Side-chain swaps in a minibinder against PAI 1

The target was protease synthase and sporulation negative regulatory protein PAI 1, from the Terrabacteria group: MITGDIEQVQAVAKESWHATYEGIIPREIQQNFLNGAYSDEMMERRMENSLMLVAEAENTIAGFANFTPVNKQGQTELSAIYLLPQYQGEGIGSALLNTGVKKLENLKEIQLDVEKENIIGTAFYKAKGFKTVDEYDENFGSHILKTVRMELIL

The starting design was a 93-residue minibinder: SPYKGFELKGFELLEAGPNEVIANAEAVFRRRGKRYRAKAFGARFSFDGDRASAILSDVGLVDLDEDQPVYSESALPYVATRLAQAVQAYLRQ

The two are predicted to dock like this:
Amino acid sequence: MITGDIEQVQAVAKESWHATYEGIIPREIQQNFLNGAYSDEMMERRMENSLMLVAEAENTIAGFANFTPVNKQGQTELSAIYLLPQYQGEGIGSALLNTGVKKLENLKEIQLDVEKENIIGTAFYKAKGFKTVDEYDENFGSHILKTVRMELIL
Amino acid sequence: SPYKGFELKGFELLEAGPNEVIANAEAVFRRRGKRYRAKAFGARFSFDGDRASAILSDVGLVDLDEDQPVYSESALPYVATRLAQAVQAYLRQ
Repeated sequence: MITGDIEQVQAVAKESWHATYEGIIPREIQQNFLNGAYSDEMMERRMENSLMLVAEAENTIAGFANFTPVNKQGQTELSAIYLLPQYQGEGIGSALLNTGVKKLENLKEIQLDVEKENIIGTAFYKAKGFKTVDEYDENFGSHILKTVRMELIL
Repeated sequence: SPYKGFELKGFELLEAGPNEVIANAEAVFRRRGKRYRAKAFGARFSFDGDRASAILSDVGLVDLDEDQPVYSESALPYVATRLAQAVQAYLRQ
């Protein structure tokens, strides 16, 4: 990912969040999160302090993924993976995941959190061999999310 | 909850308003047993009664076990809220 990609990645995040969390997270709470976590400053911070991958289709950015640095135990967190709705189900999520695995040196395990009612996301992770290792309630602003933690041992 | 031991370690008031402050703040905490530092320098903390908030982009995380900055989309909302609550409690004593 390069600096010229920031605006399109921000647009993908916004569109994907609205489609993914409709009926799960109130729109105001989604917007507050997106404005903060996907601000220009935070996008630059992600690029400097994590692995940011973009997937391009038909000369547009169709999706992105964000991985944390691999720790001493060989673990990374997949902190974000989002696709434009029209590009879901076409293998782009798998390509982003596989590219992250190839680029991250000494990687042994991928960890993530996913909202329990995100059925598309949880089905994708299960199909890739991720297994549930914890469930908990998490505050997200004034909203409570039912969160599932999943792991993939490589 | 995967978070434990949230403790304000540093605070410096820069500007004060009726329902907000600009401040430097630092805290430590554990998430799933791993140690982290939350840092918010020149950050805006807003208060509405007992509710406290911070802007997510004002808050940075440092993994203390790996001694490096990290970005965690899932941790930021909790950490920002907890840091703002700690600042509010400090200002009220």

The site spanned helices, strands and loops of the target. Binder helix 1 and the loop before it met target F33, Y38, M42, R46 and F140. Binder R31 and R32 paired with an acidic patch formed by target E77, D113 and D134, while binder E66 lay against the target loop carrying N71 and K72. All structures and binding effects described here came from computation rather than measurement.

The swap V70Y, in the binder loop before helix 1, gave a large predicted gain. Valine had made no lasting contact, whereas tyrosine rested against target T68 and hydrogen-bonded to target E77. The larger side chain probably bridged a gap that valine could not. Its neighbours also gained packing, binder P69 with target N49 and binder Y71 with target S79. This variant became the running best.

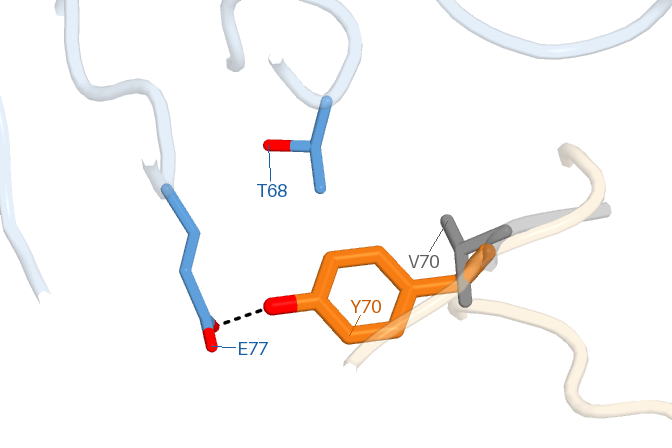
V70Y beside target T68 and E77, with the old side chain gray, the new one orange and target residues blue. The close-ups each come from a single predicted structure, whose polar contacts are dashed; a bond that most other predictions lack is treated as absent in the text.

With L56V, in another binder loop, predicted binding was reduced. Leucine had touched F33 and G36 on a target helix, but valine reached only G36. Both side chains are nonpolar, so the likely cost was the length needed to meet the aromatic ring. Leucine stayed.

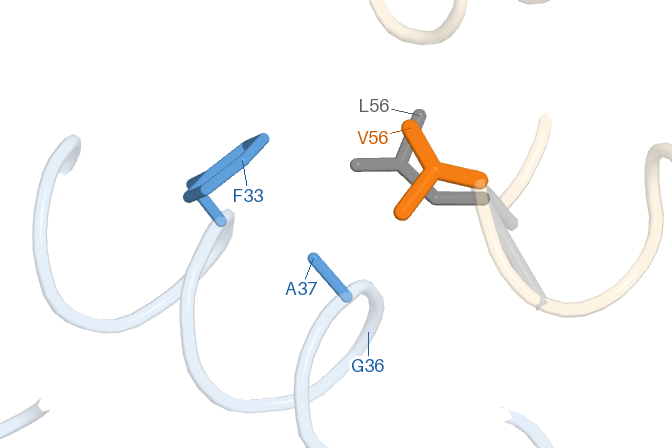
L56V shown with target F33, G36 and A37.

L76I, in binder helix 1, was predicted to bind more weakly and was set aside. Either residue only grazed target M42, so the direct contacts did not explain the loss. Isoleucine branches closer to the backbone and generally suits a helix less well, which may have mattered.

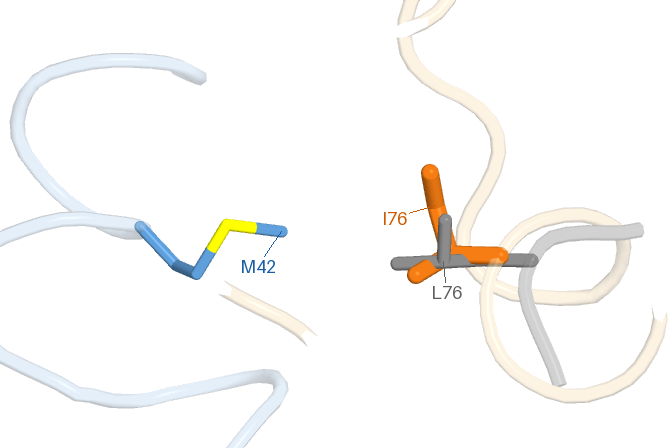
L76I next to target M42.

The loop swap E66Y brought a large predicted loss. Binder glutamate had packed against target N71 and K72 and hydrogen-bonded to the K72 backbone. Tyrosine preserved the packing without that bond, suggesting that covering this target loop was no substitute for a well-placed hydrogen-bond acceptor.

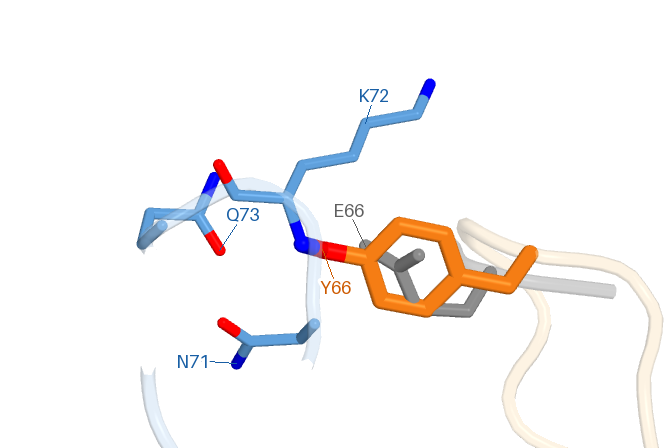
E66Y at the target loop containing N71, K72 and Q73.

Y78H, in binder helix 1, left predicted binding essentially unchanged. Tyrosine had only brushed target E138, while histidine lay against target E138 and N139 and formed hydrogen bonds with N139. Polar groups give up bonds to water when they pair, which may explain why the added contacts brought no net benefit. The swap was not kept.

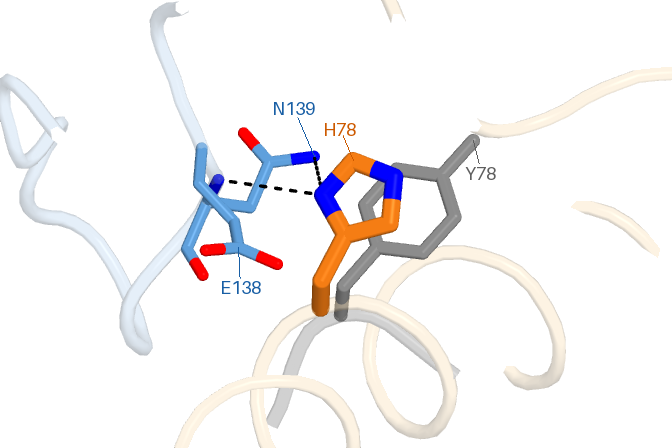
Y78H alongside target E138 and N139.

Predicted binding also held about level with Y70F. Phenylalanine, lacking the hydroxyl, lost the hydrogen bond to target E77 but still packed against target T68. This comparison suggested that the earlier gain at binder position 70 owed more to the ring than to the bond. The running best retained tyrosine.

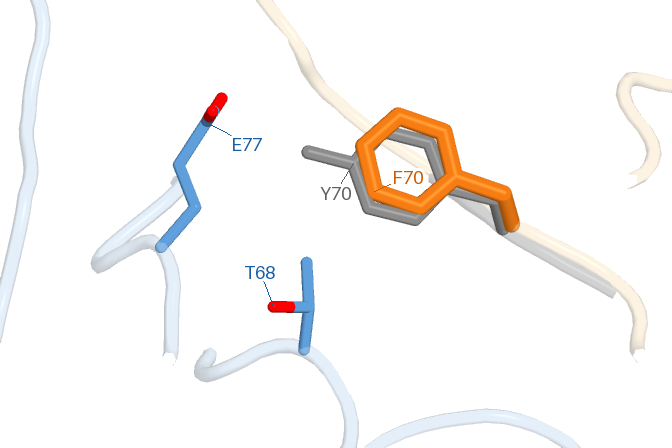
Y70F with target T68 and E77.

The Y71Q variant was predicted to bind far more weakly. From its binder loop, tyrosine had packed against target M42, R46 and S79 and hydrogen-bonded to R46. Glutamine touched only target R46 and N49, and binder Y70 lost its packing with target T68. The broad ring probably both filled this part of the site and steadied its neighbour.

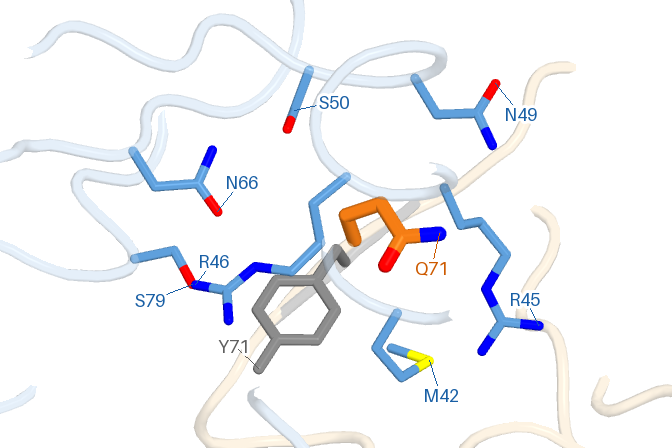
Y71Q among target residues including M42, R46, N49 and S79.

E73F, in binder helix 1, made little difference to predicted binding. Glutamate had formed a salt bridge with target R46 and hydrogen bonds with target Y38 and Y82. Phenylalanine exchanged these for broad packing that included target A37, Y38, M52 and A80, while the backbone bond to target S79 survived. Nonpolar burial seemed to offset the lost polar contacts, and glutamate remained in place.

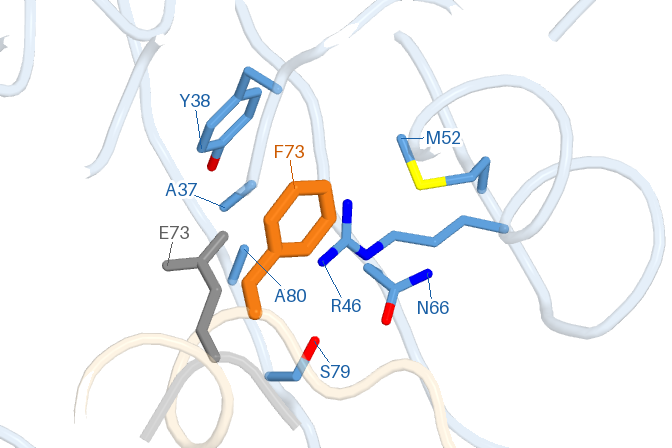
E73F surrounded by target A37, Y38, R46, M52, N66, S79 and A80.

A predicted loss followed E66Q. Glutamine is nearly the same size as glutamate and still lay against target N71 and K72, but the hydrogen bond to the K72 backbone disappeared. A charged carboxylate is a stronger acceptor than a neutral amide, a plausible reason why matching the shape was not enough.

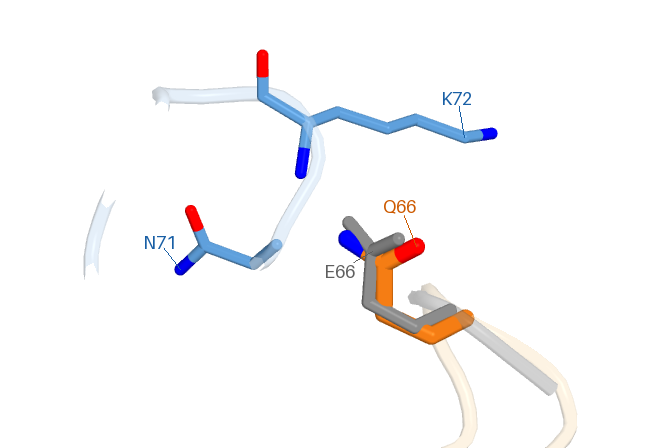
E66Q beside target N71 and K72.

K34R, in binder strand 3, improved predicted binding. Lysine had hydrogen-bonded to target Q73 and Q75. Arginine kept the Q73 bond, gave up the other and packed against target N71, perhaps because its flat guanidinium group offered more surface to that loop. The running best now carried V70Y + K34R.

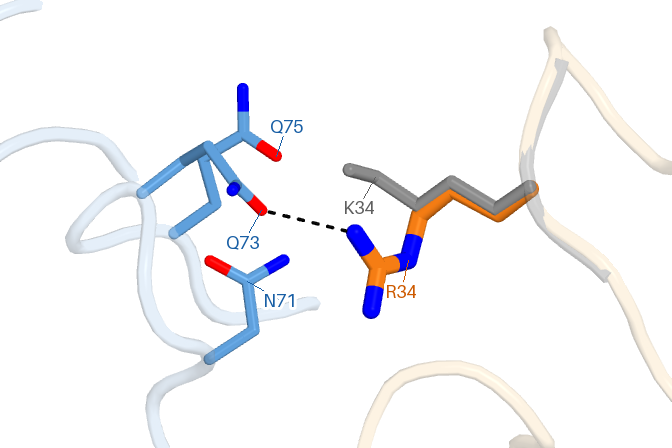
K34R near target N71, Q73 and Q75.

With R31W, in binder strand 2, predicted binding was about the same. Arginine had formed salt bridges with target E77 and D113 but also sat near the positive target R149. Tryptophan merely skimmed target E138. Relief of that repulsion, together with binder R32 shifting from target D134 to D113 and E138, may have balanced the lost bridges. The swap was not carried forward.

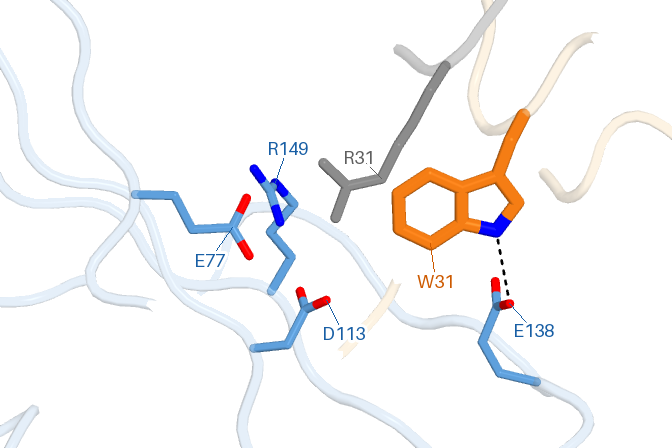
R31W with target E77, D113, E138 and R149.

P77F, in binder helix 1, was predicted to bind more tightly. Proline had already touched target F33 and F140, and phenylalanine held both while extending to target I29. A large aromatic side chain likely filled this hydrophobic patch better. Contacts shifted elsewhere too, as binder I55 met target N32 and N35 while binder L56 left target F33 and G36. The swap joined the running best.

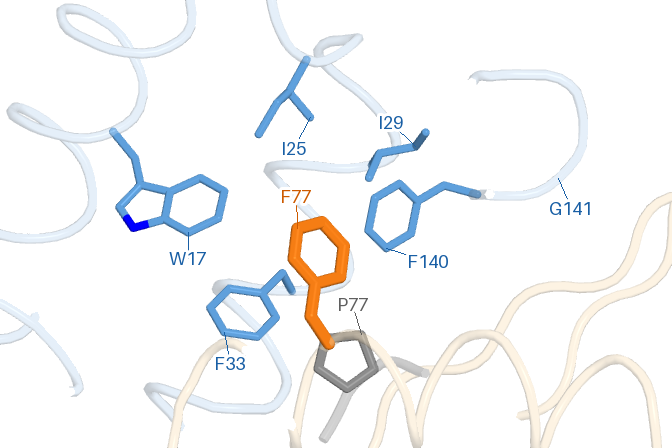
P77F amid target W17, I25, I29, F33, F140 and G141.

E66T sharply reduced predicted binding. Threonine made no persistent target contact, giving up both glutamate's packing with target N71 and K72 and its bond to the K72 backbone. Although threonine can hydrogen-bond, it was probably too short to span the distance between the loops.

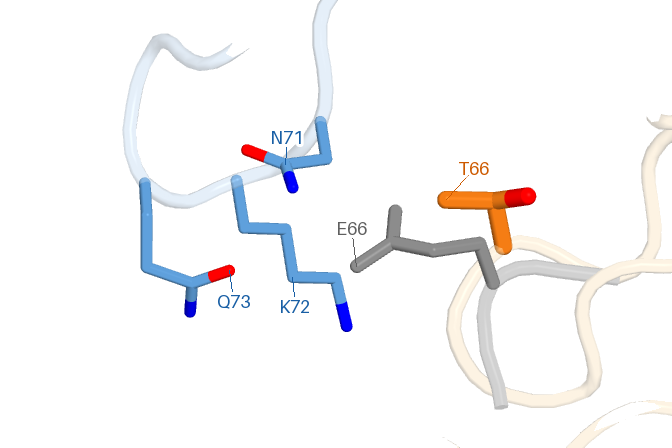
E66T shown with target N71, K72 and Q73.

The charge reversal R34E produced no clear predicted change and was not adopted. Glutamate lost the hydrogen bond to target Q73 and found no stable partner. Binder R34 had already lost its packing with target N71 when P77F came in, so it may have been contributing little in this background.

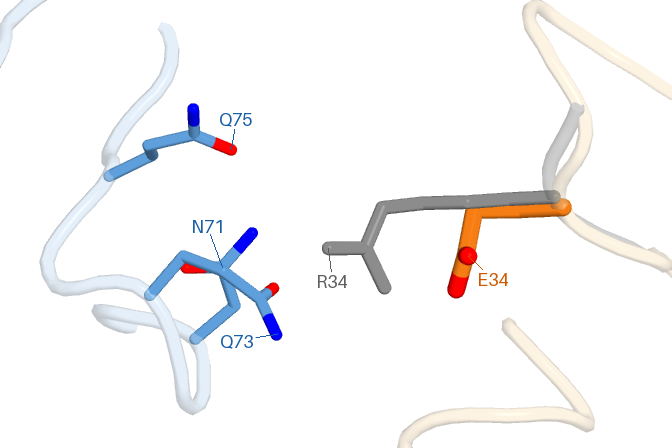
R34E alongside target N71, Q73 and Q75.

For E66S, the predicted loss was large. Like threonine, serine kept neither the packing with target N71 and K72 nor the bond to the K72 backbone. Since serine is unbranched, the shared result pointed to missing reach and charge more than to threonine's branching.

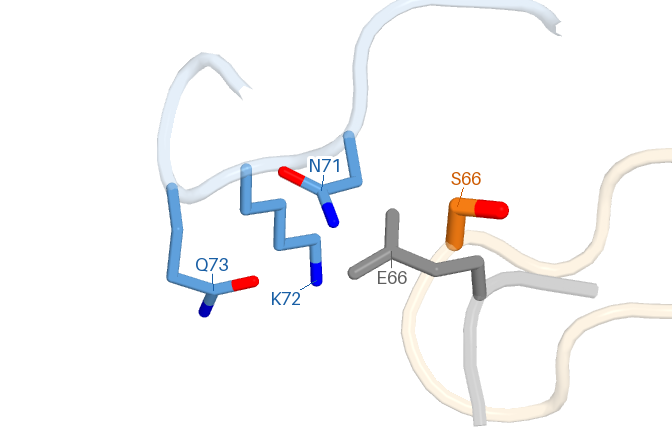
E66S near target N71, K72 and Q73.

The best design overall carried V70Y + K34R + P77F and was predicted to bind far more tightly than the start, with a confidently modelled interface: SPYKGFELKGFELLEAGPNEVIANAEAVFRRRGRRYRAKAFGARFSFDGDRASAILSDVGLVDLDEDQPYYSESALFYVATRLAQAVQAYLRQ

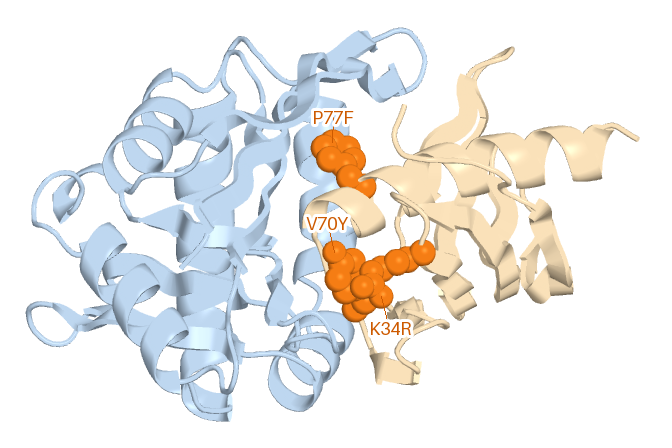
The whole final complex, with the target pale blue, the binder pale orange and the side chains from V70Y + K34R + P77F as orange spheres.

Against this target, the predictions favored aromatic side chains at binder positions 70, 71 and 77. Position 70 took tyrosine or phenylalanine against target T68, position 71 preferred tyrosine against target M42 and R46, and position 77 preferred phenylalanine among target I29, F33 and F140. They also favored glutamate at binder position 66, the only residue tried there that bonded to the backbone of target K72.

Other binder positions were more forgiving. Arginine outdid lysine at 34, although a positive charge there later appeared dispensable, and the swaps at 31, 73 and 78 changed contacts with little effect on predicted binding. The predictions argued against making binder E66 shorter, neutral or aromatic, exchanging the ring of Y71 for an amide, or replacing L56 with valine or L76 with isoleucine.